Nanobody replacements against endodeoxyribonuclease RusA

The nanobody covers a surface of RusA made of a strand near the N-terminus, one face of a helix and the neighboring loops. Aromatic and aliphatic side chains lie there among lysines, arginine and a few acids. All structures and binding effects described here are computed, not measured.

Target sequence: MGFKTYKYRLPFKPDTVNSHWIITSRGKALSKEGKQFRKDVQNYIKLYKIYRFVGEIKVRIKLFFKDKRKRDVDNYLKGILDSFNGILWNDDSQIYCLQVTKELSKDNFFEIEIEGTE

Starting nanobody: QVQLQESGGGLVQAGGSLRLSCAASGNILRENSVGWYRQAPGKEREFVAGIKRNGETYYADSVKGRFTISRDNAKNTVYLQMNSLKPEDTAVYYCAVPGEYPGEPTVPYPYWGQGTQVTVSS

In silico complex, binder last:
Amino acid sequence: MGFKTYKYRLPFKPDTVNSHWIITSRGKALSKEGKQFRKDVQNYIKLYKIYRFVGEIKVRIKLFFKDKRKRDVDNYLKGILDSFNGILWNDDSQIYCLQVTKELSKDNFFEIEIEGTE
Amino acid sequence: QVQLQESGGGLVQAGGSLRLSCAASGNILRENSVGWYRQAPGKEREFVAGIKRNGETYYADSVKGRFTISRDNAKNTVYLQMNSLKPEDTAVYYCAVPGEYPGEPTVPYPYWGQGTQVTVSS
Repeated sequence: MGFKTYKYRLPFKPDTVNSHWIITSRGKALSKEGKQFRKDVQNYIKLYKIYRFVGEIKVRIKLFFKDKRKRDVDNYLKGILDSFNGILWNDDSQIYCLQVTKELSKDNFFEIEIEGTE
Repeated sequence: QVQLQESGGGLVQAGGSLRLSCAASGNILRENSVGWYRQAPGKEREFVAGIKRNGETYYADSVKGRFTISRDNAKNTVYLQMNSLKPEDTAVYYCAVPGEYPGEPTVPYPYWGQGTQVTVSS
């Protein structure tokens, strides 16, 4: 049984969980930064040919930053996963393995790779 | 490697118009989806507009109704017509080819252009 693997590169700086949500009198809401990140990512990803996985998947996220500032890689997961839920997969519960790495780069961007069995 | 070249930027008064062009070698703009994004000084990049190879278009909320993306297959060129420009539209504008997926093991490769400066004065 072979795996299908699809990889996407997004030219937007990864958004942290701390900047993605705000607390309001009515509970948690998406911040201005979070709304912008989600809109940018969702509009951009539509320009790819998309395969939406309906089964169990492995997701690999690579974060690329221009500087060596200390960063907790897990802080970037929620913003990215929320942006693709319902687009690259149906529900986050399909993810049986999630990997994230960070790397130094000339630019701020990220990649997402999705792998699943047929 | 393929390079994208943006042109058509400049200085314009608020309320004015500019038409940006995106050119590349070969048929890459004809055969692929094309997007525009922009980056203002001190700000992060943001999506502006996109056109799929089937002609379907998408716009950021901030530019809907003012900007129109189009493709001229005869000239192998993608355009961004920008009307009713505002000072907040001031940025370097980039075109991009996000790449192709799925059905192939090929990794998508977004191509970034060098950008064209748009400055909107009040």

Numbering is sequential along each chain and follows no antibody scheme. Replaced residues always belong to the binder, and the residues they touch belong to the target. At the start, binder framework residues Y37, R45, F47 and W112 cover target P11, F12 and part of the helix, while the CDR loops gather around the helix end at target L47. Each design is made from the best design so far and compared with it.

Design 1. The replacements are S33W+G99I+Y101E+P102I. S33 in CDR1 rests on target L47 and hydrogen bonds to its backbone. In CDR3, G99 grazes Y48, Y101 lies against K7 and Y8, and P102 against Y6 and K49. The predicted association is strongly disfavored relative to the starting nanobody. No reliable binding geometry emerges. Tryptophan may crowd the helix end, and glutamate gives up an aromatic contact, but their effects cannot be separated.

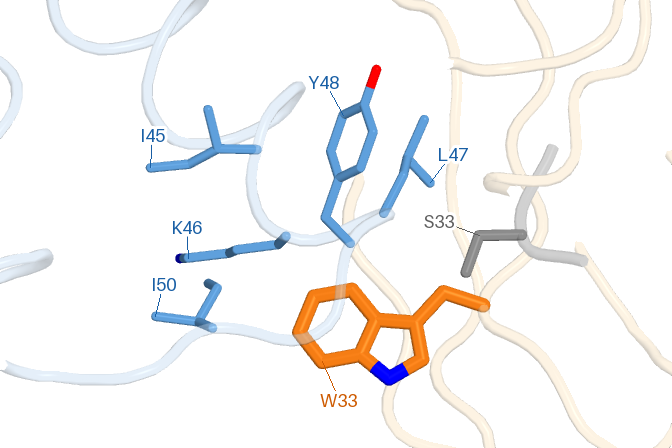
S33W near target K46, L47 and Y48, with the old side chain gray, the new one orange and target residues blue. Each close-up shows one of several predicted models, with close polar atoms joined by dashes; the text follows the consensus of the predictions, so the two can differ.

Design 2. In Y59S+P102V, CDR2 loses a tyrosine that only brushes target N43, and CDR3 loses the proline against Y6 and K49. Predicted recognition is much poorer, and the binder has no dependable placement. Valine keeps a nonpolar surface but lacks proline's backbone restraint, which may matter, although Y59S could also be responsible.

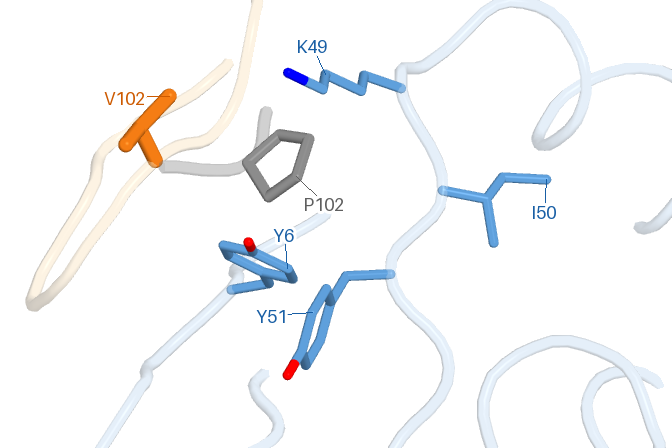
P102V beside target Y6, K49 and Y51.

Design 3. Here G50D is examined, at a CDR2 glycine in marginal contact with target L47. Predicted binding is greatly diminished, leaving no credible complex. This replacement stands alone, so the loss is its own. A glycine with few contacts can still matter by leaving room, and aspartate probably pushes a charge into a tight space beside leucine.

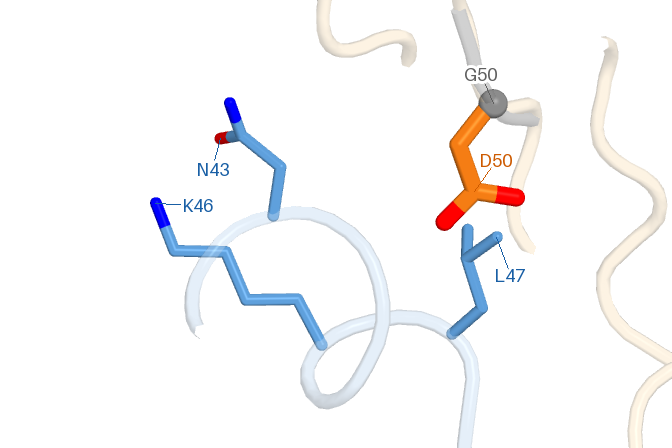
G50D near target N43, K46 and L47, with the variant laid onto the earlier pose.

Design 4. G50P+P98F+Y101E+P102M alters the glycine near target L47 and the CDR3 pair facing Y6, K7, Y8 and K49. It also removes P98, which nestles against Y44, L47 and Y48 and hydrogen bonds to Y48 through its backbone. The modelled association is heavily disfavored, and the binder's position is uncertain. Moving prolines changes the backbone's options, so altered loop shape is one plausible cause.

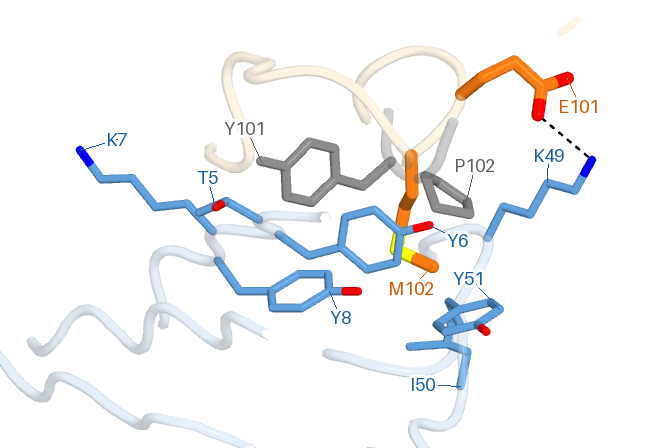
P102M and Y101E near target Y6, K7, Y8 and K49.

Design 5. R53Y+P110E replaces a CDR2 arginine lying against the like-charged target K49 and a CDR3 proline with no lasting contact. Recognition is predicted to be much poorer. Y53 still rests on K49, E110 finds no steady partner, and binder K52 gains a hydrogen bond to the K46 backbone. These contacts do not explain the loss; the proline may be supporting the loop.

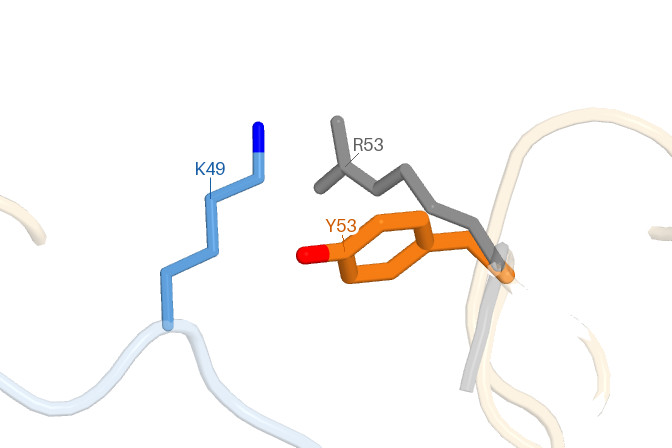
R53Y beside target K49.

Design 6. Here V34F+I51V+Y101F+V107P is examined. V34 in CDR1 and I51 in CDR2 skim target L47, Y101 lies on K7 and Y8, and V107 in CDR3 has no regular partner. Expected binding falls sharply, and no placement is trustworthy. Positions 34 and 51 usually point into a nanobody's core, so resizing them may disturb the binder itself.

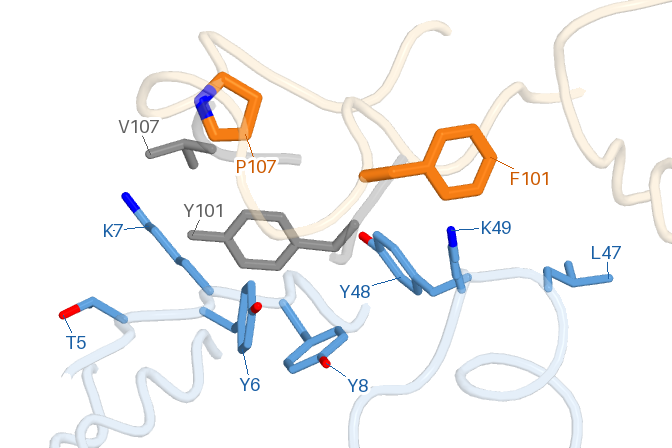
Y101F and V107P near target Y6, K7, Y8 and Y48.

Design 7. S33D puts an acid in place of the serine that touches target L47 and hydrogen bonds to its backbone. The computed association is strongly disfavored, with no convincing arrangement of the chains. Backbone carbonyls at a helix's C-terminal end favor hydrogen bond donors. Serine can donate and charged aspartate cannot, and the larger side chain may also fit poorly.

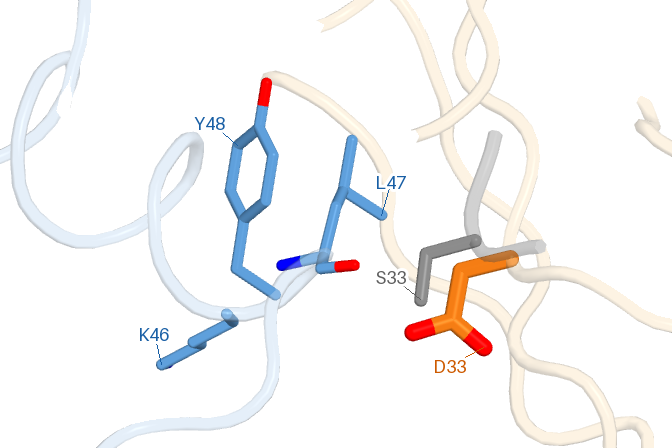
S33D beside target K46, L47 and Y48.

Design 8. A96V+G99F+E104F+P110A lies wholly in CDR3. A96 and P110 have no steady contacts, while G99 grazes target Y48 and E104 grazes T5. Predicted recognition is far poorer. The new side chains touch the target only lightly, and the binder shifts. Binder Y58 gains contact with N43, and binder T106 a backbone bond with T5. However, binder E44 loses its salt bridge to K13, and binder R45 its bonds to P11 and D107. The lost framework anchoring probably outweighs the gains.

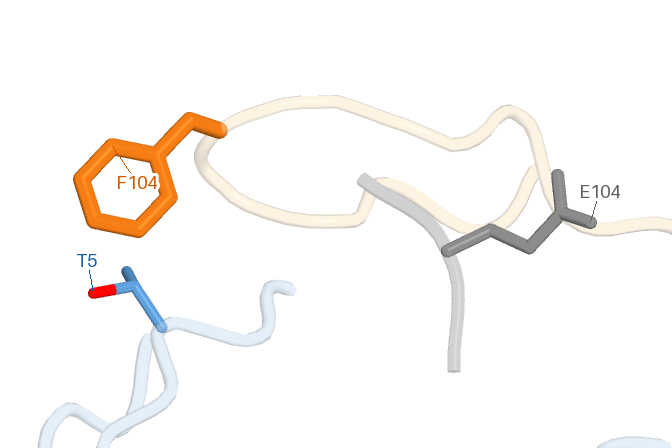
E104F near target T5, with the old binder laid onto the new pose.

Design 9. Here Y58E+P108T is examined. Y58 in CDR2 leans on target K46, and P108 in CDR3 has no persistent contact. Modelled binding is greatly diminished, and the binder finds no settled position. A glutamate near lysine looks attractive, but it may not make up for a ring lying along the lysine's carbon chain. P108T could contribute too.

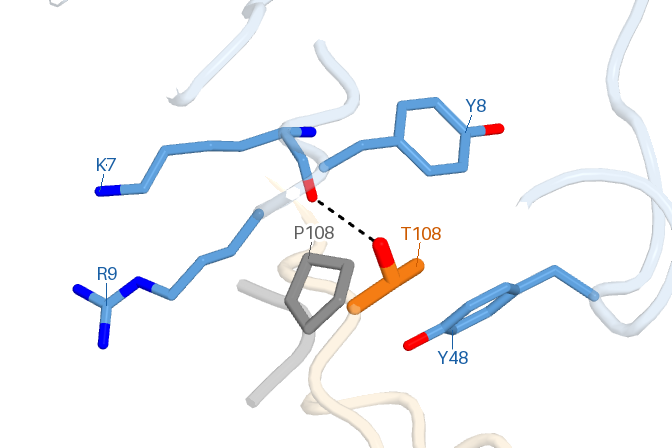
P108T near target K7, Y8, R9 and Y48.

Design 10. P102G+P110T removes the CDR3 proline against target Y6 and K49 and another without a steady contact. The predicted association is heavily disfavored, and no well-defined complex forms. A more flexible loop should cost more to order on binding, a possible explanation shared with the earlier designs that replace these prolines.

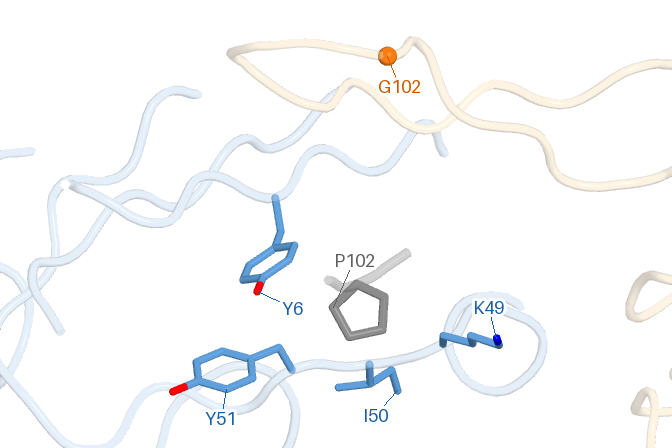
P102G near target Y6, K49 and Y51, with the variant laid onto the earlier pose.

Design 11. S33F+G103Y+P108Q+P110W replaces the serine bonded to target L47, a CDR3 glycine brushing Y6, and two prolines without lasting contacts. Computed recognition is much poorer, with no reliable placement. Phenylalanine cannot supply serine's hydrogen bond, although the CDR3 changes may also do harm.

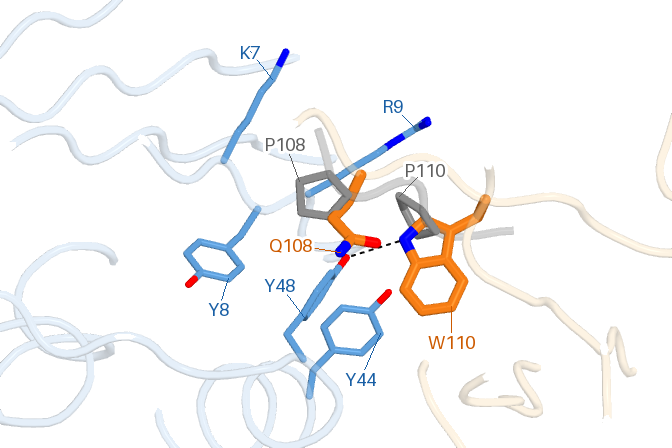
P110W and P108Q near target R9, Y44 and Y48.

Design 12. Here N54D is examined, at a CDR2 position with no steady target contact. Predicted binding is enhanced, and this becomes the best design so far. D54 also stays clear of the target, while binder Y109 gains a hydrogen bond to R9 involving the backbone. Local contacts do not explain the gain, though extra negative charge may suit this lysine-rich surface from a distance.

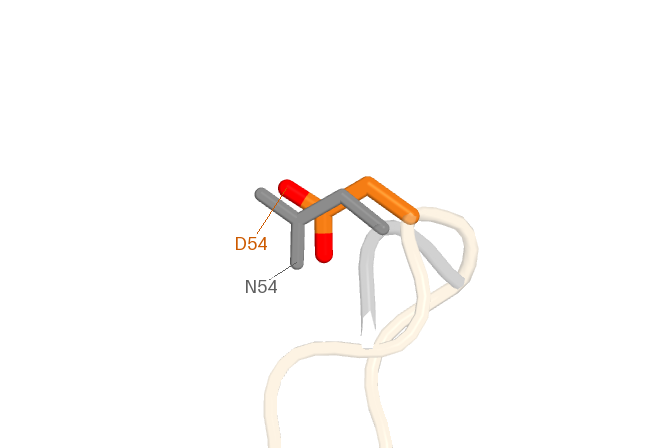
N54D, with no target residue close enough to be drawn.

Design 13. S33T+G103P changes the serine on target L47 and the glycine that skims Y6. The expected association is strongly disfavored relative to design 12, and the binding geometry is unresolved. Threonine keeps a hydroxyl, so either its added methyl fits poorly or proline distorts CDR3, or both.

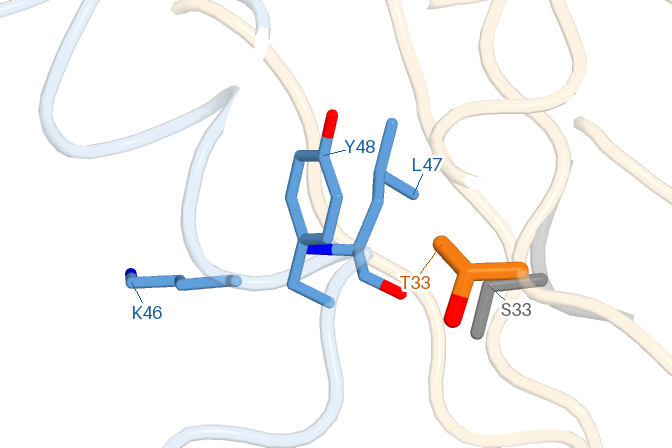
S33T near target K46, L47 and Y48, with the variant laid onto the earlier pose.

Design 14. The replacements are K52R+P98H+P105T+V107E. In the best design so far, K52 in CDR2 rests on target K46 and P98 on L47 and Y48. P105 in CDR3 has no steady partner, and V107 grazes R9. Predicted recognition is better, and all four are carried forward. R52 hydrogen bonds to the K46 backbone and touches L47, while H98 fits against Y44, L47 and Y48. T105 remains free. E107 forms salt bridges with K7 and R9, despite the nearby target E111. Binder Y37 moves from P11 to F12 and Y44, and binder F47 gives up some helix contact. A donor at the helix end and an acid by the basic strand both make chemical sense, but neither is tested alone.

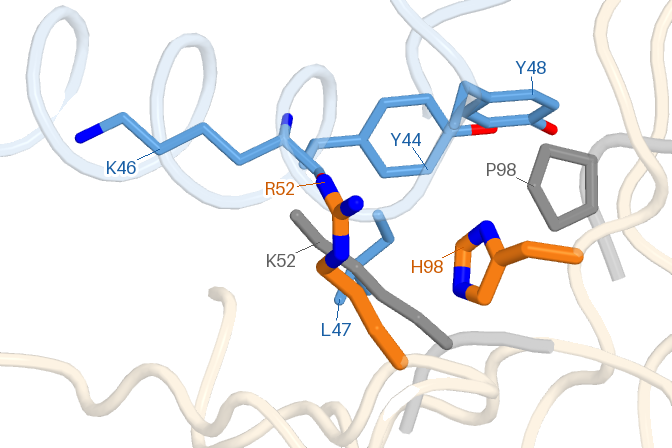
P98H and K52R around target Y44, K46, L47 and Y48.

Design 15. Here Y58Q+E100F+Y101V+G103Y is examined. Y58 now covers target K46 and L47, and Y101 rests on Y51. E100 in CDR3 brushes Y48 and K49, and G103 brushes T5 and Y6. Modelled binding is diminished relative to design 14. Q58 keeps only K46, F100 and V101 lack steady contacts, and Y103 remains peripheral. Binder F47 regains a backbone bond with D40, but the new rings apparently fail to replace the lost tyrosine packing.

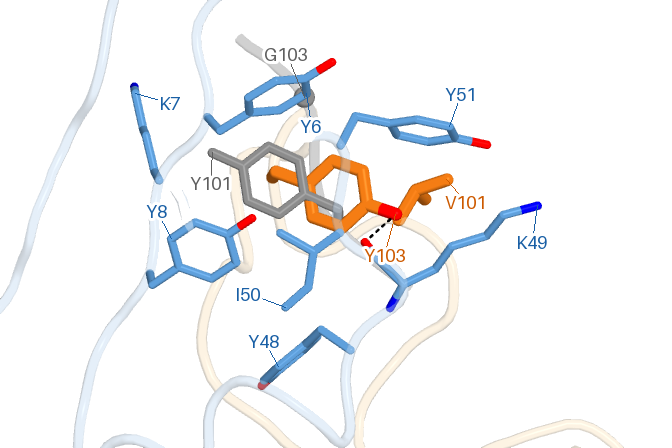
Y101V and G103Y near target Y6, K49 and Y51.

Design 16. I51Y+Y58H+H98G+Y109K alters I51 at the edge of target L47, Y58 on K46 and L47, and H98 against Y44, L47 and Y48. Y109 in CDR3 lightly touches R9, Y44 and Y48. The predicted association is heavily disfavored, with no dependable pose. Glycine probably leaves a gap where proline or histidine packs, and lysine brings a like charge toward R9.

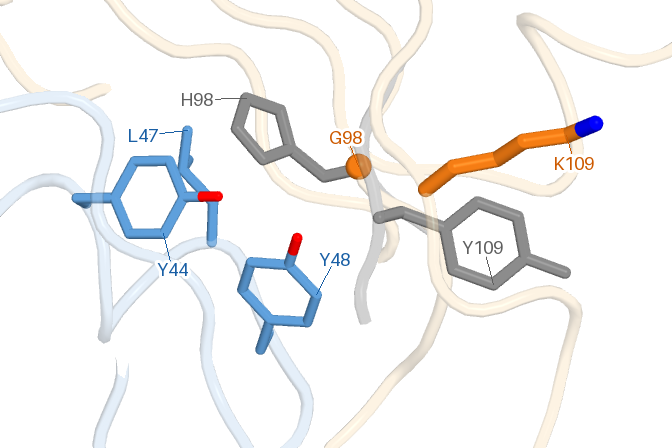
H98G and Y109K near target Y44, L47 and Y48, with the variant laid onto the earlier pose.

Design 17. T106I+P108F changes a CDR3 threonine with no lasting contact and a proline now resting on target R9. Computed recognition is better, and both replacements are kept. I106 lies on Y6 and pairs its backbone with T5 and K7. F108 continues the pairing with K7 and R9, and its ring sits among Y6, Y8, Y48 and Y51. Binder T105 now meets T5, while binder E44 loses its K13 salt bridge and binder Y101 leaves Y51. CDR3 appears to extend the target's sheet. Removing proline frees a backbone NH, but the earlier designs with threonine or glutamine here suggest that this may not suffice without suitable side chains.

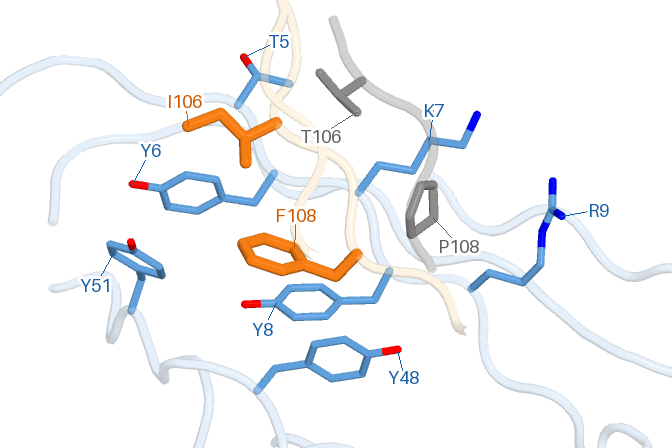
P108F and T106I along target T5 to R9, with Y48 and Y51 nearby.

Design 18. Here G50D+R52E+G99D+F108H is examined. G50 and G99 graze target L47 and Y48 respectively, R52 bonds to the K46 backbone, and F108 sits among the tyrosines while pairing with the strand. Predicted binding is greatly diminished relative to design 17, and no credible complex remains. G50D is harmful alone in design 3 and may be enough. Glutamate also removes a donor, and histidine is more polar than phenylalanine.

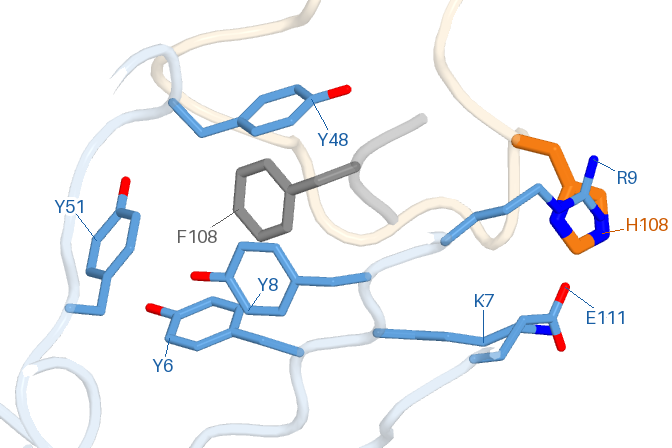
F108H near target Y6, Y8, Y48 and Y51, with the variant laid onto the earlier pose.

The best design overall is design 17, carrying K52R+N54D+P98H+P105T+T106I+V107E+P108F. Its interface is modelled with confidence, and its predicted binding is far better than that of the starting nanobody.

Final nanobody: QVQLQESGGGLVQAGGSLRLSCAASGNILRENSVGWYRQAPGKEREFVAGIRRDGETYYADSVKGRFTISRDNAKNTVYLQMNSLKPEDTAVYYCAVHGEYPGETIEFYPYWGQGTQVTVSS

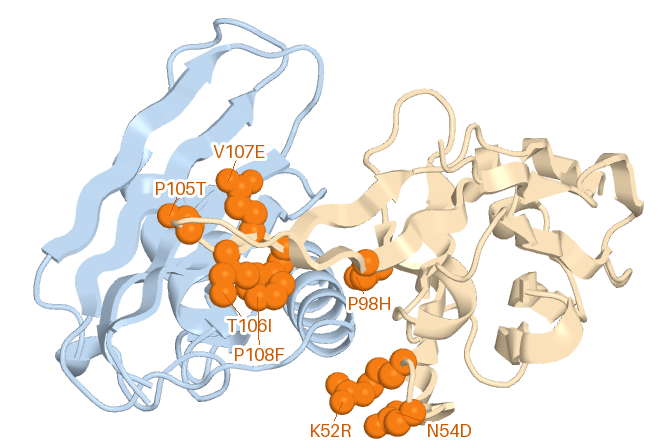
The whole final complex, with the target pale blue, the binder pale orange and side chains that differ from the start as orange spheres.

The predictions favor a binder that holds three parts of this surface. Along target T5 to R9, they favor a CDR3 backbone able to pair as a strand, with nonpolar I106 on target Y6 and aromatic F108 in the tyrosine cluster. Binder E107 suits the basic neighborhood, although it ends up packing against target K7 without its earlier salt bridges. Around target K46 to Y48, they favor a small donor at binder 33, a long donor at 52, tyrosine at 58 and a ring at 98, where histidine also hydrogen bonds to Y48. Across the framework, binder Y37, F47 and W112 supply aromatic cover for target P11, F12 and the helix, while binder R45 and D61 form salt bridges with target D107 and K39.

The predictions argue most directly against acids at binder 33 and 50, beside target L47, even though an acid away from the interface at 54 helps. They also favor keeping binder 33, 50 and 99 small and retaining P102 and P110, though most of that evidence comes from combined replacements. Added bulk appears useful where it has a nonpolar patch to settle into.